# Swapping residues in a nanobody against a bacterial DUF3368 protein

The starting design was a nanobody modelled against a bacterial DUF3368 domain-containing protein.

Target sequence: MKVISNTGPIIGLAKIDKLSLLKELAEEVLIPPLVYRELLGKYGWESSRIDLAVNNFIKVTELSEISNEIKQVISTLDDGEKQVISLGSVTSGEFILLLDDKAGRNAAKKLGLATTGLVGVLILAKEKGLINEVSSLLEELRIQGYWLGDSLIKIAKNLAGET

Starting nanobody: QVQLQESGGGLVQAGGSLRLSCAASGTLDNVNRMGWYRQAPGKERELVASISRVGVTNYADSVKGRFTISRDNAKNTVYLQMNSLKPEDTAVYYCAVIEYLDDIVPRTIHYWGQGTQVTVSS

In silico complex, binder last:
């Protein structure tokens, strides 16, 4: 299965030093050119972890032409989300889009494209035995300034069997 | 619950063609993909092709240019036109409906048909 990621989930995983989970869970990890440019523009201690991942297992992938129907559905999204969904719409084989924003997820759903978020990656990683506890990583994300709502955390702990 | 009825499998010589069809019934979300997976003996089930309600297609690299997926939304029926068949295409072909759960942690559900055998002789 391929993972096609937006900027936010990459930064979040870098902040908790868990970018390697994408390598373990996916055959390929793809980002479109604008997501790459956004990652290059970030300052922080996590930038070296992002740079290592992009030089190792994250592939910057050029966009292809998309239909007018797809263009219309994504027309109001920010440019990064447009590129993630555009790349997903032309990607062959099994894939999932890694998107945390509701507008991007709703557009992908209308196009019938599978989506997950950063929290979903952590839950899957626990199910695969790659991590022991989702709750501690969620707490670390909040400490690192990654916004997570209380209701999302409660649902995630329940899905992970940690309540 | 989603119920899937497959048809169109069989035996064909290499280079030949088959057309698979699958009708879905029961409670079906308006936002879904329909498609085909296949499983050869001793191998894991793999995606062949899928199509959304708005016509967004996805093909495995191994079938691009040879297979064409289509759907009739009014009949909730998906079709797979398989051309230029090879012995490597021999497998049980499973119809699938893929639904997306709309929750805080997004997940997908796959519904499966019983499968139809496709055998391509050399």
């Amino acid at each position: 299965m391929k993972v096609i990621s937006n900027t936010g989930p990459i930064i979040g995983l870098a902040k908790i030093d868990k970018l390697s989970l994408l390598k373990e869970l996916a055959e390929e990890v793809l980002i479109p050119p604008l997501v790459y440019r956004e990652l290059l523009g970030k300052y922080g201690w996590e930038s070296s972890r992002i740079d290592l991942a992009v030089n190792n297992f994250i592939k910057v992938t050029e966009l292809s032409e998309i239909s007018n129907e797809i263009k219309q559905v994504i027309s109001t999204l920010d440019d990064g989300e447009k590129q993630v969904i555009s790349l997903g719409s032309v990607t062959s084989g099994e894939f999932i889009l890694l998107l945390d924003d509701k507008a991007g997820r709703n557009a992908a759903k209308k196009l019938g494209l599978a989506t997950t978020g950063l929290v979903g990656v952590l839950i899957l990683a626990k199910e695969k035995g790659l991590i022991n506890e989702v709750s501690s990583l969620l707490e670390e994300l909040r400490i690192q300034g990654y916004w997570l709502g209380d209701s999302l955390i409660k649902i995630a702990k329940n899905l992970a069997g940690e309540t | 619950q989603v119920q899937l009825q497959e048809s169109g499998g069989g035996l064909v010589q290499a280079g030949g063609s088959l057309r698979l069809s699958c009708a879905a019934s029961g409670t079906l979300d308006n936002v879904n993909r329909m498609g085909w997976y296949r499983q050869a003996p001793g191998k894991e089930r793999e995606l062949v092709a899928s199509i959304s309600r708005v016509g967004v297609t996805n093909y495995a690299d191994s079938v691009k240019g040879r297979f064409t997926i289509s759907r009739d939304n009014a009949k909730n029926t998906v079709y797979l036109q398989m051309n230029s068949l090879k012995p490597e295409d021999t497998a049980v072909y499973y119809c699938a409906v893929i639904e997306y759960l709309d929750d805080i942690v997004p997940r997908t559900i796959h519904y499966w048909g019983q499968g139809t055998q496709v055998t391509v002789s050399s």

Numbering runs sequentially along each chain, without an antibody scheme. The nanobody's R33 (CDR1), S52 (CDR2) and Y100 (CDR3) hydrogen-bonded to the target backbone between L111 and A114. CDR2 and the framework met the target's S92–E94 loop, while CDR3 reached its helical residues L152, I155 and L159. All structures and outcomes here are a model's predictions, unverified by experiment.

## V54W and R107F

In CDR2, V54 rested against target L111, while R107 in CDR3 grazed target L159. These swaps were predicted to render the binder far less potent than the starting design, which remained the running best. No reliable pose emerged, and neither swap can be blamed alone.

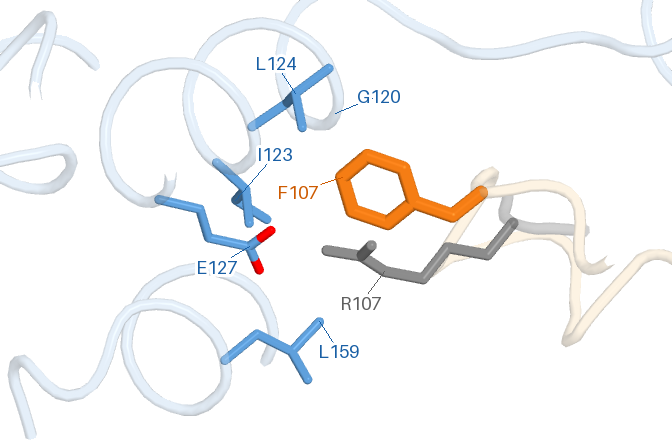
R107F near target I123, E127 and L159, with the old side chain gray, the new one orange and target residues blue. Only one of the repeated predictions is pictured each time, with dashes for its possible hydrogen bonds; the discussion ignores those that don't recur across predictions.

## N58L and Y100S

N58 hydrogen-bonded to the backbone of target G93, and Y100 lay along target G112–A114, bonding to its backbone. In our computational screen, the pair was predicted to weaken binding greatly. The candidate could not be placed with confidence, perhaps because two backbone grips were disturbed together.

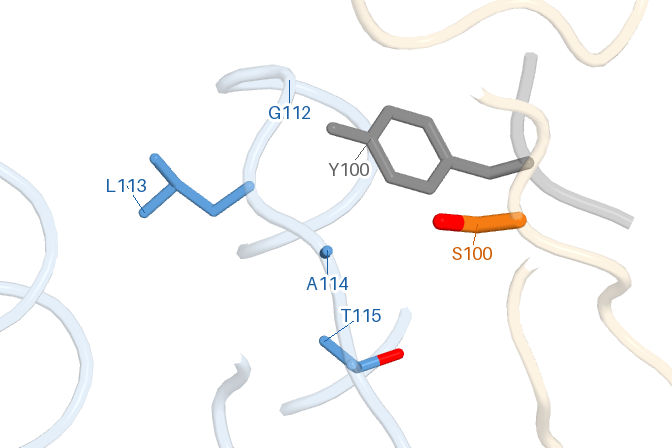
Y100S beside target G112, L113, A114 and T115.

## V54N

V54 made a nonpolar contact with target L111. Taken alone, the V54N variant was predicted to bind less tightly than the running best. Its pose was uncertain, but a polar amide is plausibly a poorer partner for leucine.

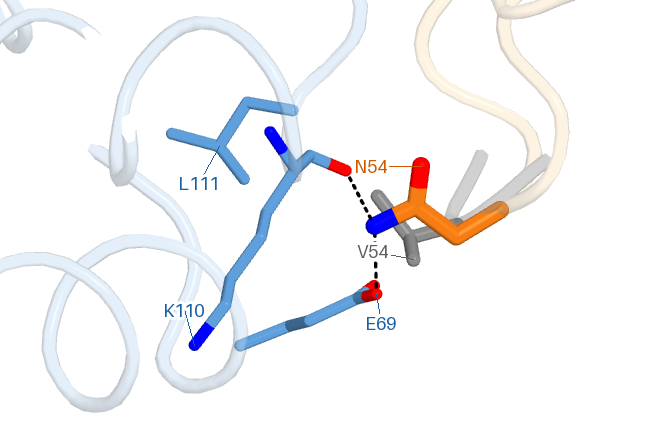
V54N near target E69, K110 and L111.

## S52A

S52 hydrogen-bonded to the backbone of target L111. S52A was predicted to leave the binder about as potent as the running best, and was not kept. Alanine brushed target L111 and G112, and the binder's Y59 lost its backbone bond to target G93. The serine hydroxyl therefore seemed dispensable.

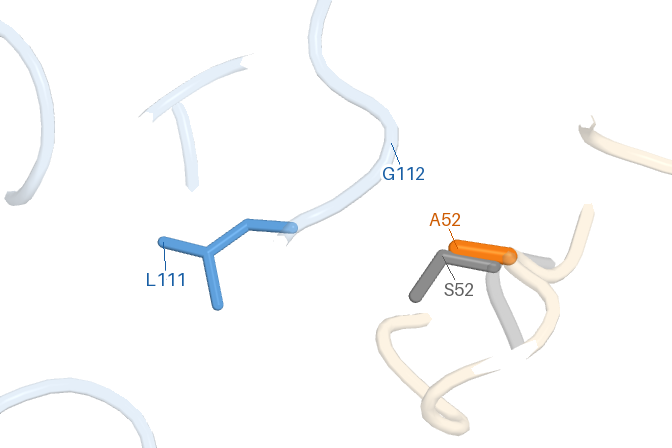
S52A beside target L111 and G112.

## S52G

This swap removed the whole side chain with which S52 bonded to target L111. The screen predicted weaker binding and gave no dependable pose. Since alanine was tolerated, the likely cost was glycine's flexibility or its missing side-chain carbon.

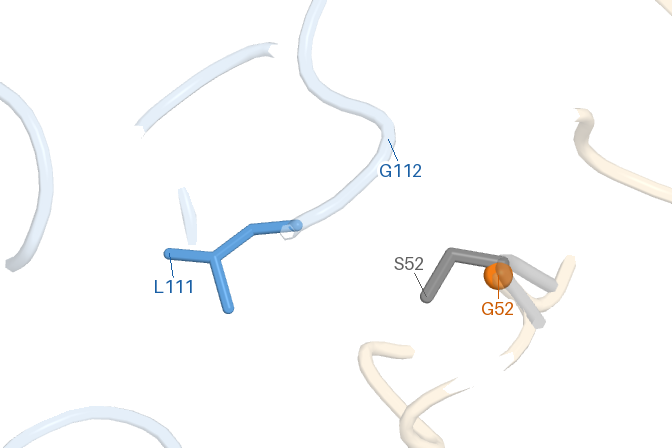
S52G beside target L111 and G112.

## N58Q and V105W

N58 bonded to the backbone of target G93, and the binder's V105 leaned on target L159. As modelled, this variant may well bind less tightly than the running best. Its placement was unresolved, and either the longer amide or the bulky indole could have fitted poorly.

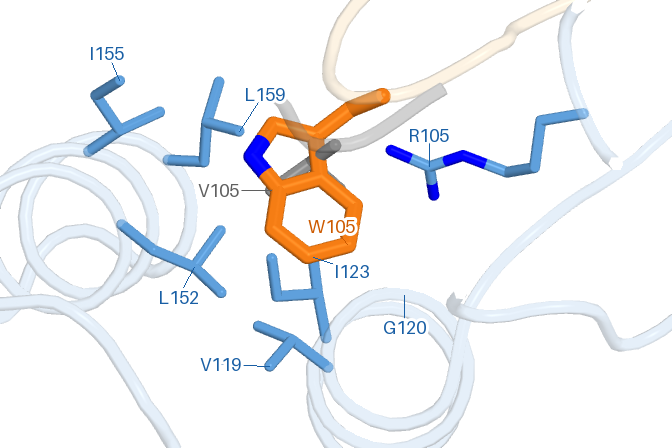
V105W near target V119, I123, I155 and L159.

## P106V

P106 in CDR3 sat against target R105 and T116. P106V was predicted to leave the binder about equally potent, and the running best stayed unchanged. Valine met target I96, T115 and T116, suggesting that another compact nonpolar residue could serve here.

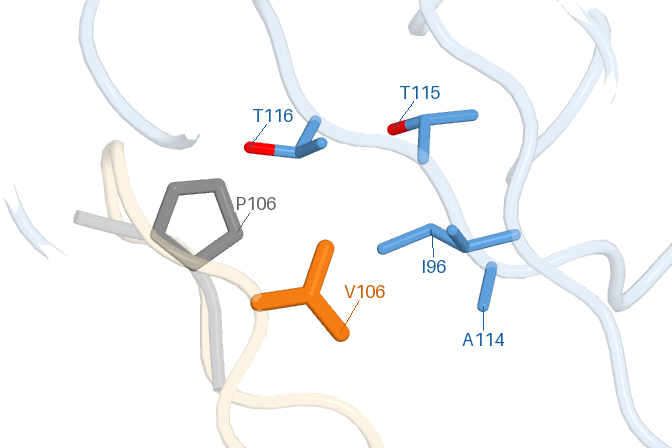
P106V near target I96, T115 and T116, with the old binder laid onto the new pose.

## Y59L and D102Y

Y59 shared a backbone-to-backbone hydrogen bond with target G93, and D102 formed a salt bridge with target K109. The pair was predicted to strengthen binding and became the running best. L59 only skimmed target S92 and G93, as Y102 did target R105 and L113–T115. Such light contacts do not explain the gain, and neither swap can take sole credit.

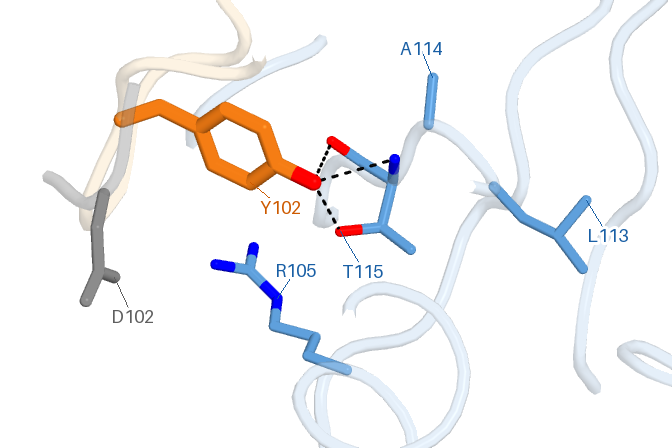
D102Y near target R105 and L113–T115, with the old binder laid onto the new pose.

## Y100D

Y100 covered target G112–A114 and bonded to the G112 backbone. Taken alone, the Y100D variant was predicted to bind far more weakly than the running best. No trustworthy pose was found. Aspartate probably sacrificed the ring's broad contact and put a negative charge near backbone carbonyls.

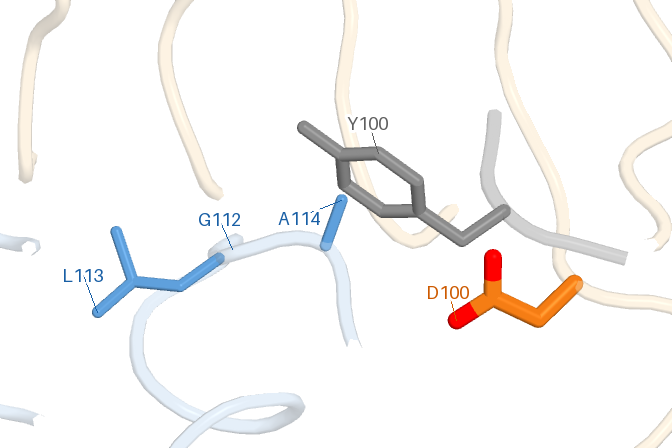
Y100D beside target G112, L113 and A114.

## N58W

N58 nestled against target S92 while bonding to the backbone of target G93. As modelled, N58W may render the binder far less potent than the running best. The pose was uncertain, but a large indole would plausibly crowd a loop that suited a small amide.

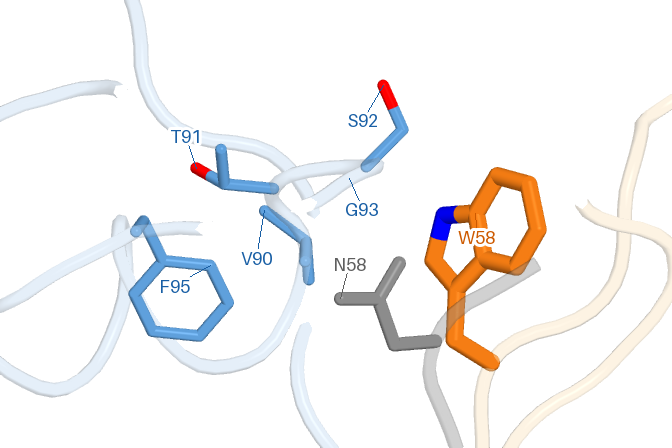
N58W near target V90–G93 and F95.

## V56L and Y102D

V56 sat among target I70, S89 and L111, while Y102 lightly touched target R105 and L113–T115. In our screen, these swaps were predicted to weaken binding. L56 exchanged target I70 for L113, and the restored aspartate formed a salt bridge with target K102. That bridge apparently could not offset the altered packing, the lost tyrosine or both.

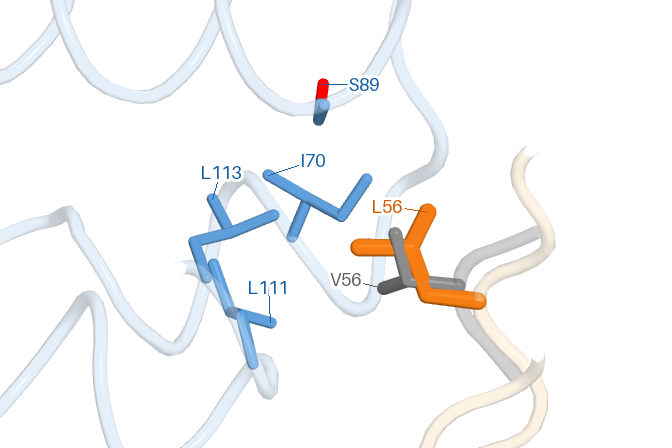
V56L among target I70, S89, L111 and L113.

## R33Q and Y102N

R33 lay against target G112 and bonded to its backbone, while Y102 skimmed target R105 and L113–T115. This candidate was predicted to bind far less tightly than the running best. It had no reliable pose. Glutamine may be too short to replace arginine, though the two effects cannot be separated.

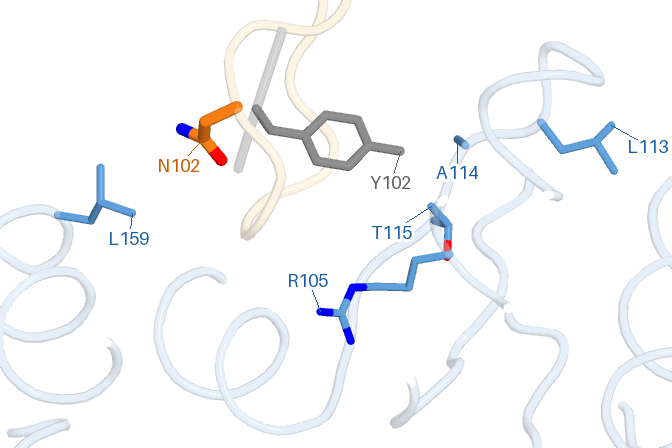
Y102N near target R105, L113–T115 and L159.

## I104W and V105F

In CDR3, I104 contacted target V119, L152 and I155, and V105 contacted target I123 and L159. The swaps were predicted to render the binder far less potent than the running best. No convincing pose remained. Although this helical surface is hydrophobic, it may lack room for one or both aromatic side chains.

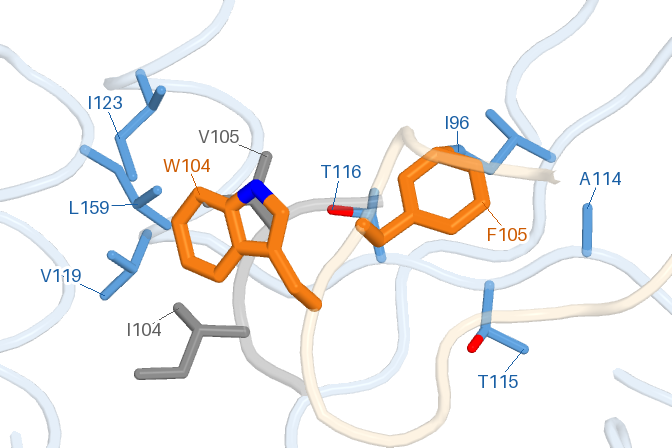
I104W and V105F near target I96, T116, V119, I123 and L159.

## H110Y

H110 in CDR3 had no consistent contact with the target. H110Y was predicted to strengthen binding and joined Y59L and D102Y in the running best. The tyrosine just reached target E94, and the binder's N58 gained packing against target G93. The benefit may have come from better seating on that loop.

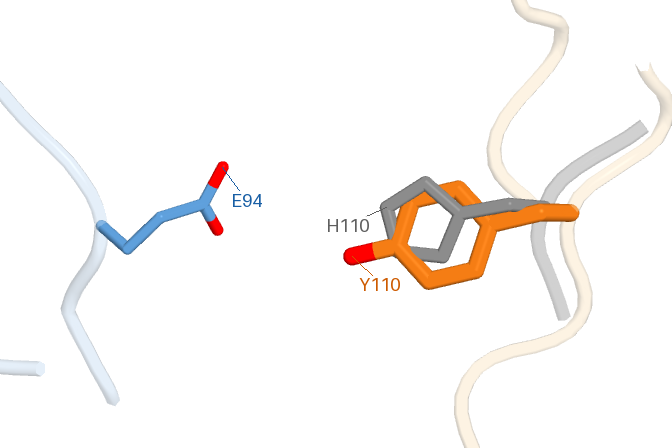
H110Y beside target E94.

## R33L and L59G

R33 held the backbone of target G112, and L59 brushed target S92 and G93. As modelled, this variant may well bind far less tightly than the running best. Its pose was unresolved. A leucine side chain cannot donate arginine's hydrogen bond, and glycine may have loosened CDR2, so either could have contributed.

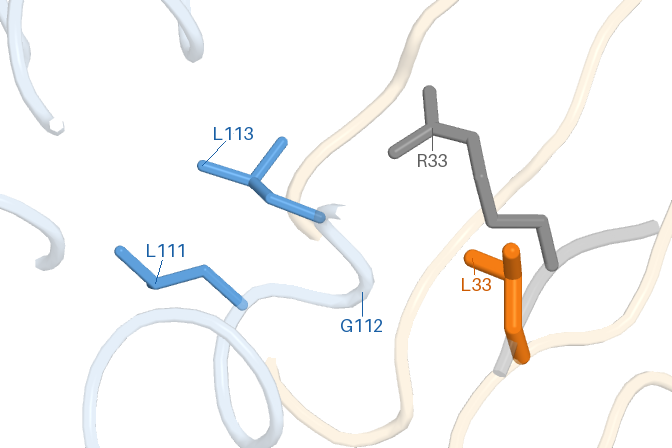
R33L beside target L111, G112 and L113.

## R33Y

Here only R33, the partner of target G112, was changed. R33Y was predicted to render the binder far less potent than the running best. Again no dependable pose emerged. Together with the glutamine and leucine candidates, this suggested a need for arginine's long, flexible reach to the backbone, or for its charge.

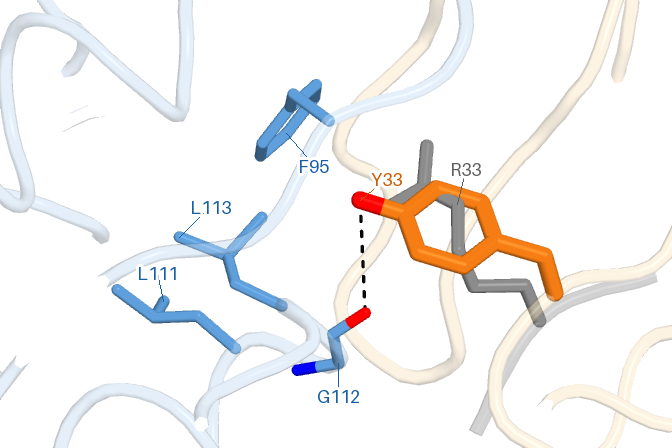
R33Y near target F95 and L111–L113.

## E99I

E99 in CDR3 made no lasting contact with the target. In our screen, E99I was predicted to strengthen binding greatly, and it was carried forward. Isoleucine made no lasting contact either. Elsewhere, the binder's L59 backbone and K64 gained hydrogen bonds to target S92, and Y102 shifted from target T115 to A114. Packing was lost between N58 and target G93, and between V105 and target L159. The effect was probably indirect, perhaps through the shape of CDR3, but the contacts do not settle this.

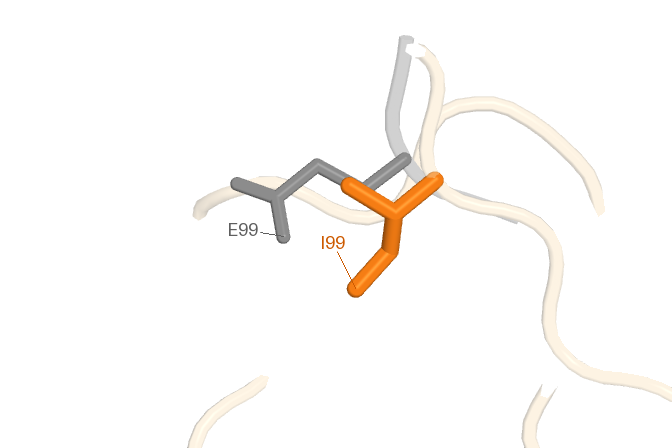
E99I, with no target residue close enough to be drawn.

## V56T

V56 fitted against target I70, S89 and L111. Taken alone, the V56T variant was predicted to bind less tightly than the running best. Threonine only grazed target S89 and L111, and the binder's Y102 lost its packing against target A114. Because threonine resembles valine in shape, the likely problem was a hydroxyl in a largely nonpolar spot.

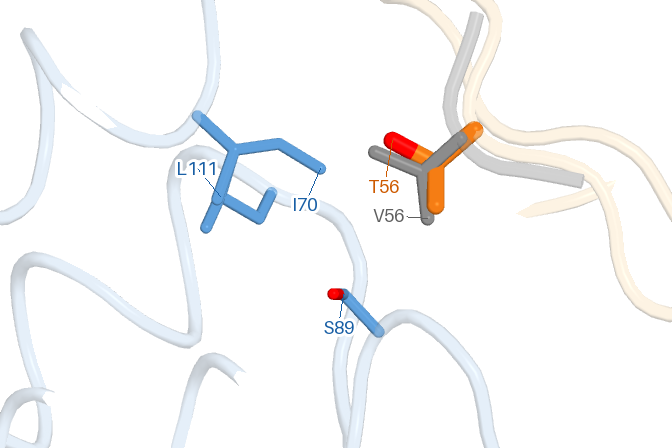
V56T among target I70, S89 and L111.

## The final design

The overall best carried Y59L, E99I, D102Y and H110Y. It was predicted to bind far better than the start, with a confidently modelled interface.

Final nanobody: QVQLQESGGGLVQAGGSLRLSCAASGTLDNVNRMGWYRQAPGKERELVASISRVGVTNLADSVKGRFTISRDNAKNTVYLQMNSLKPEDTAVYYCAVIIYLYDIVPRTIYYWGQGTQVTVSS

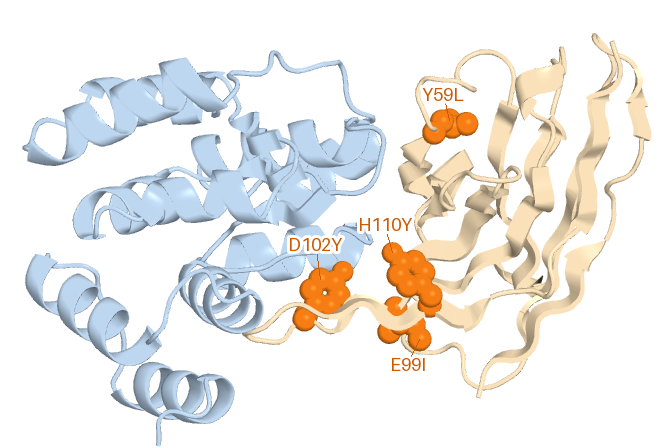
The final complex, with the target pale blue, the binder pale orange and the side chains changed by Y59L, E99I, D102Y and H110Y as orange spheres.

## What this target wants from a binder

The predictions favor a binder that grips two target loops. At target G112–A114, they favor arginine at binder position 33 for backbone hydrogen bonding and tyrosine at 100 for broad packing. At target S92–E94, they favor the small amide of the binder's N58, with Y37, D61, K64 and the L59 backbone supplying further hydrogen bonds.

For the nonpolar patches, modest aliphatic side chains are favored: valine at binder positions 54 and 56 near target L111, and I104 and V105 against the helices. Position 52 tolerated alanine, and 106 tolerated valine. The predicted gains came from L59 and Y102 as a pair, from Y110 at the rim and from I99 away from direct contact, so positions outside the core deserve attention.

The predictions argue against replacing R33 or Y100, putting glycine at 52, adding polarity at 54 or 56, and adding bulk at 58 or at 104 and 105 together.